# Reading the interface of a minibinder against YobK

A tryptophan near the end of the antitoxin YobK, from Bacillota, stands out in a site made mostly of loops and rich in acidic residues and glycines. Facing it is a 66-residue minibinder that makes contact through two helices. Every structure here, and every verdict on whether binding rises, falls or holds, is computed rather than measured.

Target sequence: MNNRIVDMIKKYGEENDFYGRINEDDIKLVEHRLGMIFPESYRCFIRNYGSGGICGVEILGIENKDNPSVICGTQRYRKLGLETGCIVIEDLGEFIMCIDTNDRDKIIRWDRINKNKEYRYNDFYEYLIDTFQEAIDNWD

Starting binder: MKELFREQRKALYKIIYELYKAIRFYQKLGDSPESKEAIRELEELIDIAKELVLEIAKADAAASEN

Here is the predicted structure of the unmutated complex.
């Protein structure tokens, strides 16, 4: 796990910010259900934290085998026009943040209103650092 | 109107955050029927809040085009 992300969670994390650890077999089952392979950075996040975030950030992931939030989120937005190959990792309402497995696992922002995608980050850790830092800076 | 729209979405995101923490509280209590029902109700509230965020975003976008 990236050391800066770990330090942010230690300093700013609150009770129930994260679900908790998820074993590798459960992660593999979720990948199988989605028909997709998670990048190692996202897999590592799920393995250590499951799902959640700090300071109001909510990253989708795995909480149980029946209805993992990453599956529910990805399936929901595929039905609403999100292209196949995107893993939905955050639902901000208007904007949907995704891992684009069709383009080297880059992080895109999908605009739910106009159905446009915009490339934003090179990988999941880059996004998580930025969104956690922004949330920390703006947290009342 | 743009500042009002921003404040409305900010308030909704704070509500959503508390709802997610409540879900995790119940998830950690175990798989009782009571916990499962509480989680289901909280998930419905989050869905409503996120749809409100989207409606506010649409209103904001419409106001910005004038």
């Amino acid at each position: 796990m990236n050391n800066r992300i770990v330090d942010m969670i230690k300093k700013y994390g609150e009770e129930n910010d994260f679900y908790g650890r998820i074993n590798e077999d459960d992660i593999k089952l979720v990948e199988h259900r989605l028909g997709m392979i998670f990048p190692e950075s996202y897999r590592c996040f799920i393995r250590n934290y499951g799902s959640g975030g700090i300071c109001g950030v909510e990253i989708l992931g795995i909480e149980n085998k029946d209805n993992p939030s990453v599956i529910c989120g990805t399936q929901r937005y595929r039905k609403l026009g999100l292209e196949t190959g995107c893993i939905v990792i955050e639902d901000l309402g208007e904007f949907i943040m995704c891992i684009d497995t069709n383009d080297r696992d880059k992080i895109i922002r999908w605009d739910r209103i106009n159905k446009n995608k915009e490339y934003r980050y090179n990988d999941f850790y880059e996004y998580l650092i930025d969104t956690f830092q922004e949330a920390i800076d703006n947290w009342d | 109107m743009k500042e009002l729209f921003r404040e409305q979405r900010k308030a909704l995101y704070k509500i959503i955050y508390e709802l997610y923490k409540a879900i995790r509280f119940y998830q950690k209590l175990g798989d009782s029927p009571e916990s499962k029902e509480a989680i289901r109700e909280l998930e419905e509230l989050i869905d409503i809040a996120k749809e409100l965020v989207l409606e506010i975003a649409k209103a904001d976008a419409a106001a910005s085009e004038n």

Each round applies mutations to the baseline, the best binder so far, and they are carried forward only if the prediction improves.

## Round 1

Do R24S, D47L, V53L and A57L make the binder stick better? No, predicted binding is far worse. In the baseline, R24 on the first helix forms a salt bridge with target E58, and D47 on the second pairs with target R76. Removing both charges may hurt, but the variant cannot be placed reliably, so its contacts are unknown.

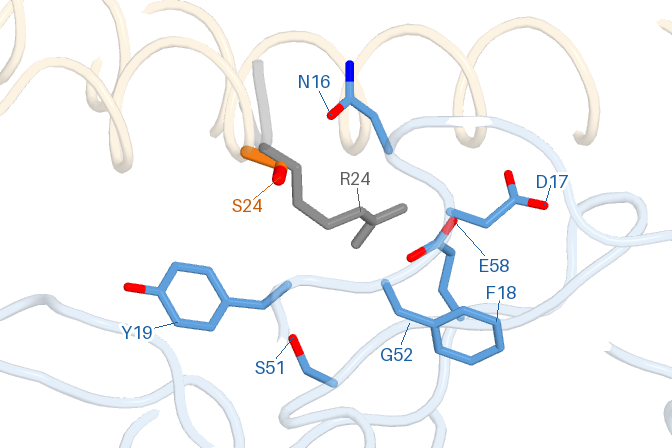
R24S, with the old side chain gray, the new one orange, and target residues including N16, D17 and E58 blue. The close-ups each come from a single predicted structure, whose polar contacts are dashed; some don't hold up in repeat predictions, and the text doesn't count them.

## Round 2

What happens to binding with K10E, Y17V, F25Q and V53N? It is predicted to fall. Binder Y17 hydrogen-bonds to target D17 and rests against G56 and W139, whereas the short valine reaches only G56. Reversing the charge at position 10 also breaks a salt bridge with target D140. Either loss could contribute.

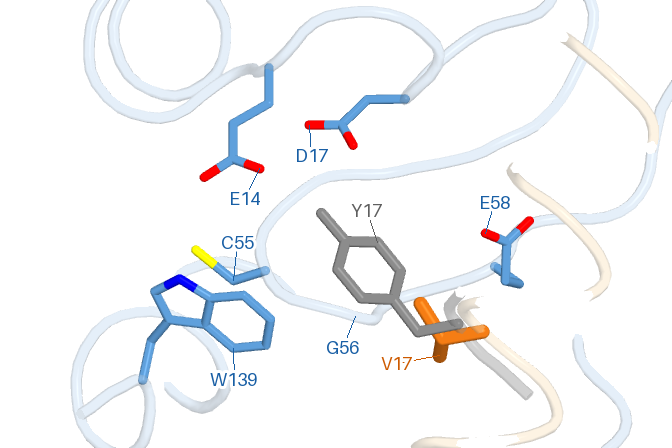
Y17V beside target D17, G56 and W139.

## Round 3

Is binding preserved, improved or reduced following R24Y and K28R? Reduced, in the prediction. The arginine keeps the contacts of binder K28, and the tyrosine lies against the target's D17–Y19 loop while hydrogen-bonding to S51 and E58. The salt bridge to E58 is gone, however, suggesting that a well-connected ring cannot replace a positive charge here.

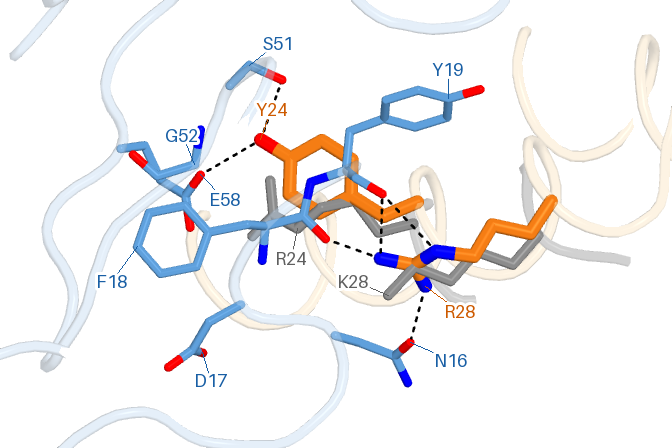
R24Y and K28R with target N16, Y19, S51 and E58.

## Round 4

Does the variant with K28H and L54W gain or lose affinity? Neither; predicted affinity is about the same. Histidine retains the hydrogen bond to target N16, and tryptophan leans on target R112 and I113 just as leucine does. Its extra bulk finds no new partner.

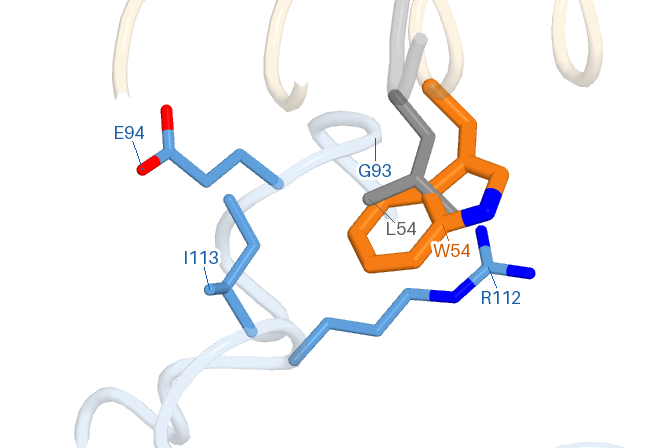
L54W next to target R112 and I113.

## Round 5

Would you expect Y13R and K14R to tighten binding? In the model, it stays roughly where it was. Position 13 gives up its hydrogen bond to the backbone of target L92, while the arginine at 14 settles against target W139. These changes may offset each other, or both may matter little.

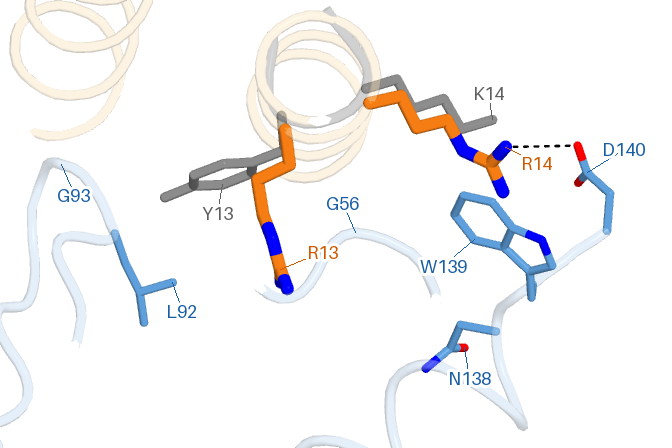
Y13R and K14R near target L92, W139 and D140.

## Round 6

How does binding respond to R24W, F25H, K28R and D47E? It is predicted to drop sharply. No dependable arrangement of the complex emerges to explain why. Tryptophan cannot reproduce the salt bridge from binder R24 to target E58, which makes it a suspect, though the other mutations may share the blame.

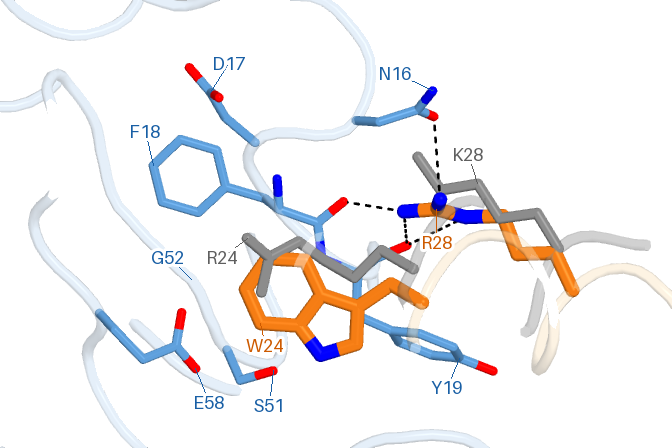
R24W and K28R with target N16, Y19 and E58.

## Round 7

Do R24S and F25H preserve, improve or reduce binding? They reduce predicted binding. Serine hydrogen-bonds to the target backbone at N16 and F18, but it is short and neutral, and the link to E58 disappears. Binder K28 also loses its hydrogen bond to target N16. Position 25 only grazes the target before and after, so R24S is the likelier cause.

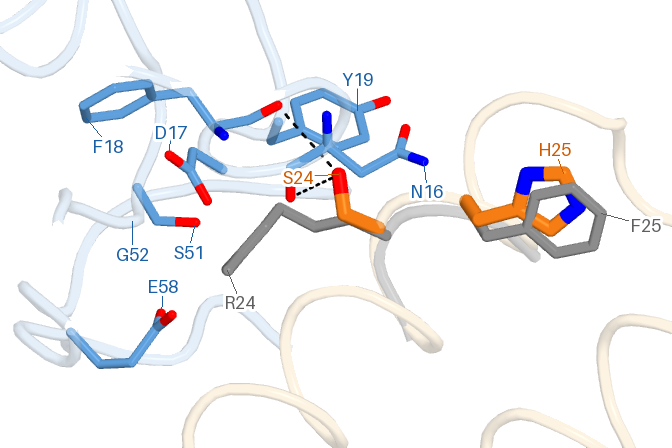
R24S and F25H beside target N16, F18 and E58.

## Round 8

Is affinity gained or lost with K10N and Y13R? Neither; computed affinity holds about level. The binder loses its salt bridge to target D140 and its hydrogen bond to the backbone of target L92, with nothing replacing them. Both interactions therefore look dispensable in this baseline.

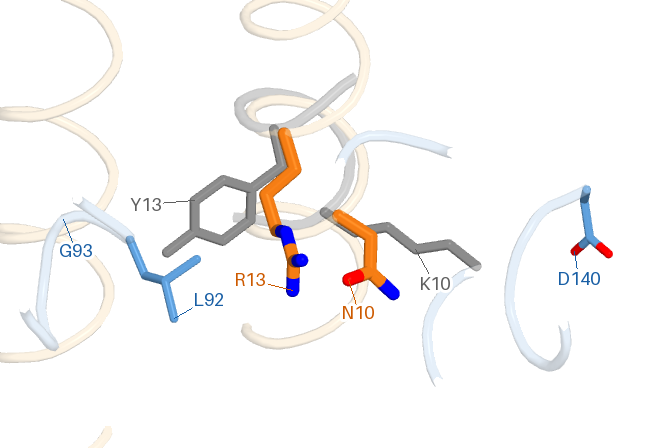
Y13R and K10N with target L92, G93 and D140.

## Round 9

Do Y20R and Q27H help the binder hold on? No, modelled binding is worse. The arginine lies against target E58, as the tyrosine does, but forms no salt bridge: opposite charges can be neighbors without pairing. Histidine keeps target Y19 and adds K65, while binder K28 loses its hydrogen bond to the backbone of target F18. These contacts single out no clear cause.

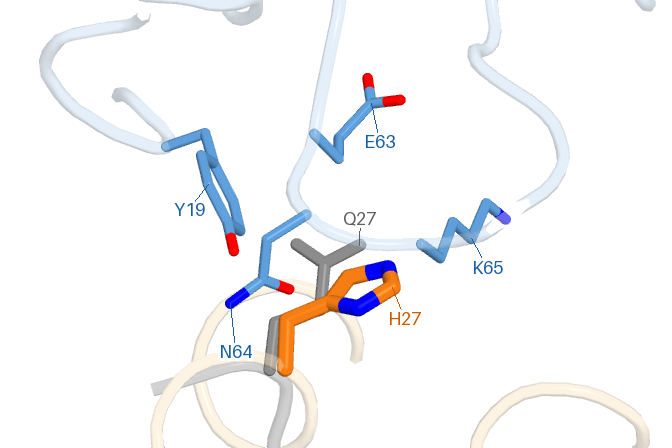
Q27H near target Y19, E63 and K65.

## Round 10

What happens to binding in the variant with R24K and A61I? It is predicted to rise, and both mutations enter the baseline. Lysine gives up arginine's hydrogen bonds to the target backbone but keeps the salt bridge to E58, again suggesting that charge is what counts.

On the second helix, isoleucine reaches target I113, where alanine has no lasting contact. Bringing these greasy side chains together plausibly helps by shielding them from water, although neither mutation is tested alone.

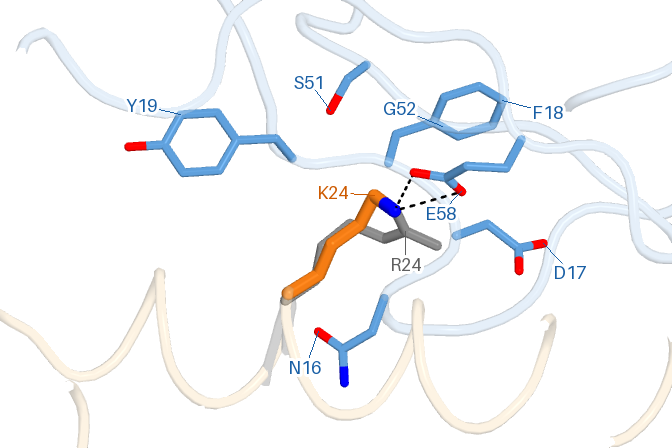
R24K among target N16, D17, F18 and E58.

## Round 11

Is binding preserved, improved or reduced after Y17V and K50N? Reduced, by the computation. Valine keeps only target G56, abandoning D17, C55 and W139. Asparagine touches target G93 but loses lysine's salt bridge and hydrogen bond to D91. Salt bridges elsewhere, to target E94, D140 and R76, also disappear.

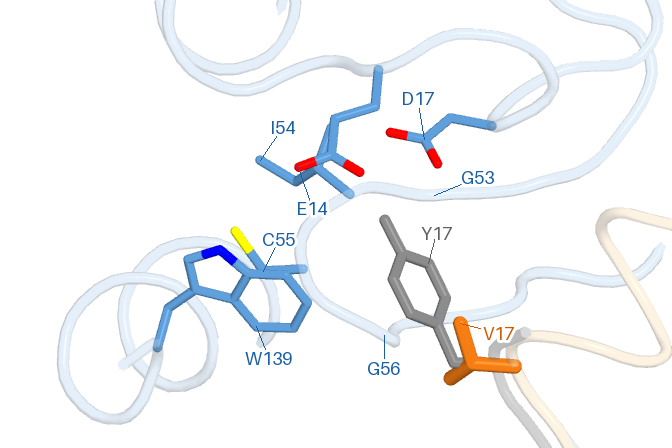
Y17V with target D17, C55, G56 and W139.

## Round 12

Does pairing Y13Q with K50N gain or lose affinity? Neither; expected affinity is roughly conserved. Glutamine lets go of target L92, and asparagine again trades target D91 for G93. Since K50N is tolerated here, the previous round's decline probably owes more to the removal of binder Y17.

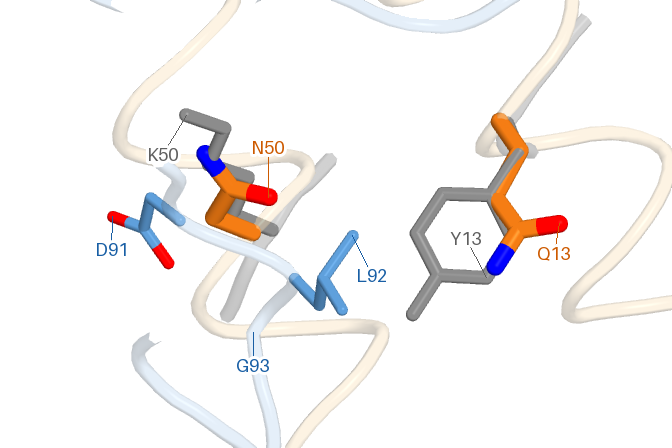
K50N and Y13Q beside target D91, L92 and G93.

## Round 13

In your view, do D47E and A57K make the binder stick better? No, predicted binding is far worse. Glutamate still pairs with target R76, and lysine rests on target E94 as alanine does. The losses lie elsewhere, including the contacts of binder K10 with target D140 and binder K58 with target I113. Longer side chains may disturb how the helices sit, but the contacts hardly explain so large a fall.

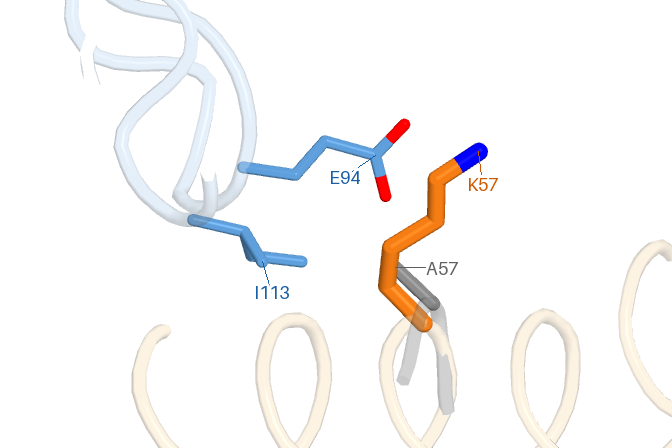
A57K next to target E94 and I113.

## Round 14

Where does binding go with E7K, R9K, Y13Q and V53I? Up, according to the prediction, so all four join the baseline. The contacts offer little explanation. Binder K7 has no stable partner, K9 loses arginine's salt bridge to target E94, and binder Q13 and I53 only brush the surface. Binder K10 switches from target D140 to the backbone of N138. A more positive binder may suit this acidic site, but that is conjecture.

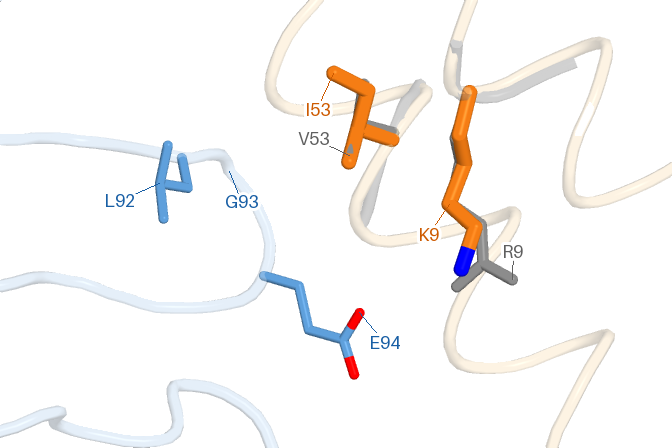
V53I and R9K near target L92, G93 and E94.

## Round 15

Do K24Q and K50S leave binding preserved, improved or reduced? Greatly reduced, in the model. Both replacements are neutral, the salt bridges to target E58 and D91 vanish, and the binder shifts position. Glutamine hydrogen-bonds to target S51, and serine to target R76, Y77 and R112, but binder Y17 loses its bond to target D17. The new hydrogen bonds apparently cannot make up for the old arrangement.

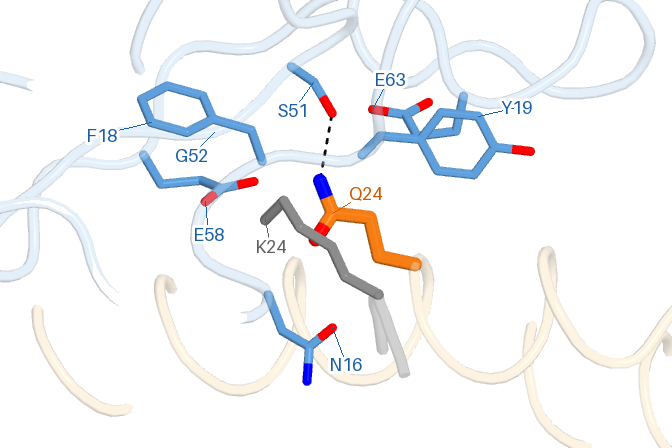
K24Q with target Y19, S51, E58 and E63.

## Round 16

Does the binder gain or lose affinity with Q13L, K21Y, K28W and D47Q? It loses a great deal of predicted affinity, and its placement becomes uncertain. In the baseline, binder K21 pairs with target E14, binder D47 pairs with target R76, and binder K28 hydrogen-bonds to target N16. Removing these charged side chains together may cost too much.

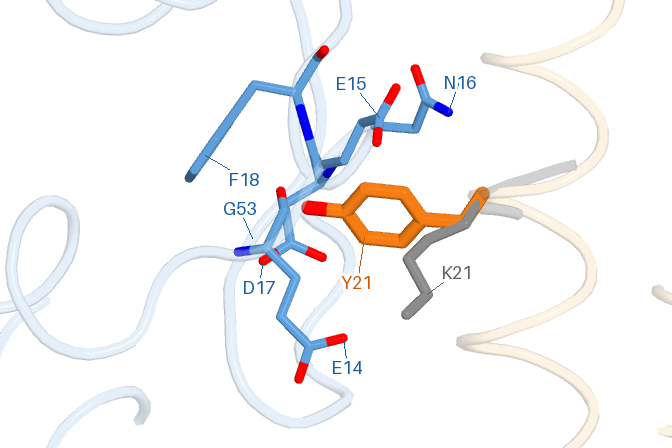
K21Y laid onto the baseline's pose, near target E14 and N16.

## Round 17

Do K28D and I53F give a firmer grip? No, binding is predicted to be far weaker, with no trustworthy model of the complex. Aspartate would bring negative charge toward an already acidic loop, and phenylalanine might crowd target L92–E94, which isoleucine only skims. Both explanations are inferred from the baseline.

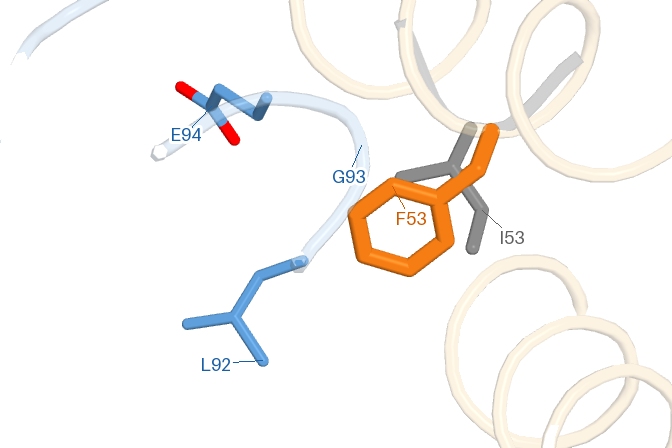
I53F laid onto the baseline's pose, beside target L92, G93 and E94.

## Round 18

What do Q13Y and K50L do to binding? It is predicted to go up, and both are carried forward. The restored tyrosine again lies against target L92 and hydrogen-bonds to its backbone. Leucine gives up the salt bridge to target D91 but covers D91, L92 and G93. The two side chains may form a shared hydrophobic patch around target L92, though their effects cannot be separated.

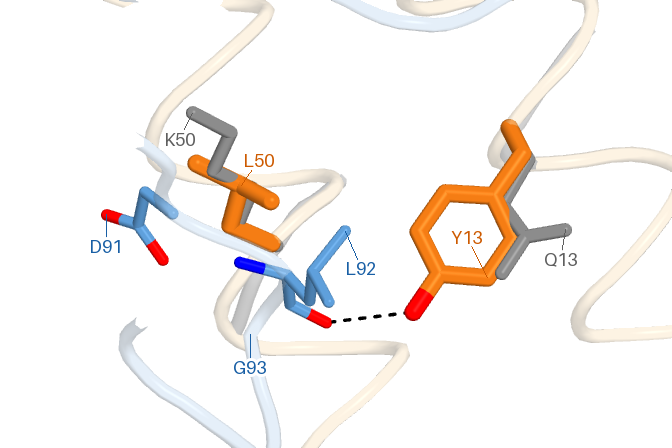
K50L and Q13Y with target D91, L92 and G93.

## Round 19

Is binding preserved, improved or reduced following L50S and A57K? Sharply reduced, in the prediction. Serine loses leucine's hold on target D91–G93, and binder Y17 no longer presses against target D17 and C55. The lysine gains a salt bridge to target D111 and a hydrogen bond to the backbone of E94, which apparently do not compensate.

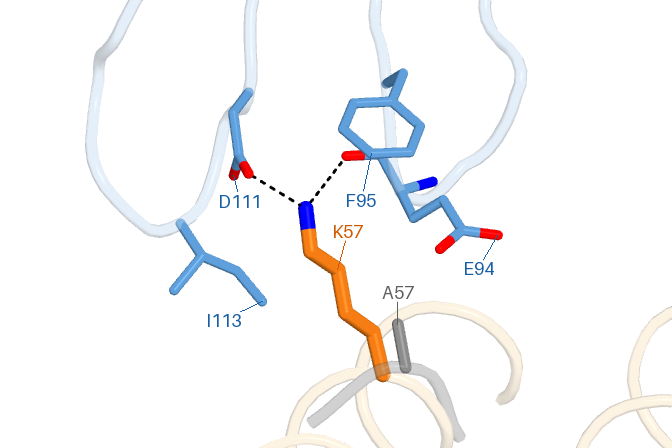
A57K among target E94, D111 and I113.

## What the target wants

The best design comes from round 18 and is predicted to bind far better than the starting binder. It carries E7K, R9K, R24K, K50L, V53I and A61I, with position 13 back to tyrosine.

Final binder: MKELFRKQKKALYKIIYELYKAIKFYQKLGDSPESKEAIRELEELIDIALELILEIAKADIAASEN

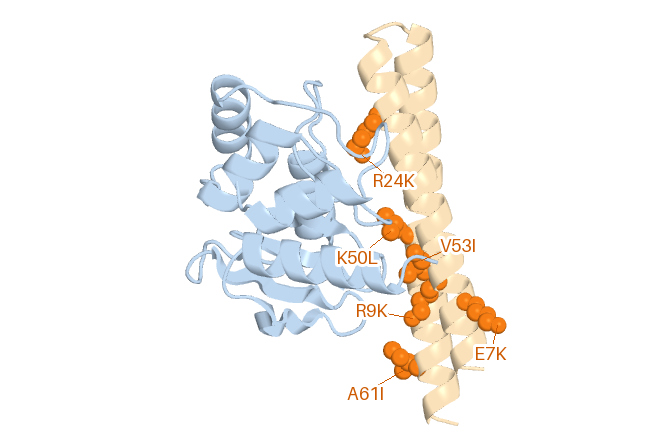
The final complex, with the target pale blue, the binder pale orange, and side chains that differ from the start as orange spheres.

On the binder's first helix, the predictions favor lysine or arginine at 24 to pair with target E58, and tyrosine at 17 to span target D17, G56 and W139. Lysines at 21 and 28 support these along the target's E14–Y19 loop. Positions 10 and 13 are more forgiving.

On the second helix, they favor hydrophobic contact: leucine at 50 meeting target L92 alongside binder Y13, and leucine at 54 and isoleucine at 61 against target I113. The best design also keeps aspartate at 47, opposite target R76, and a small alanine at 57.

Because the mutations always come in groups, single-position lessons remain inferences. Still, the predictions argue against a neutral residue at 24, valine at 17, serine at 50 and a long side chain at 57, even when the replacement makes new hydrogen bonds.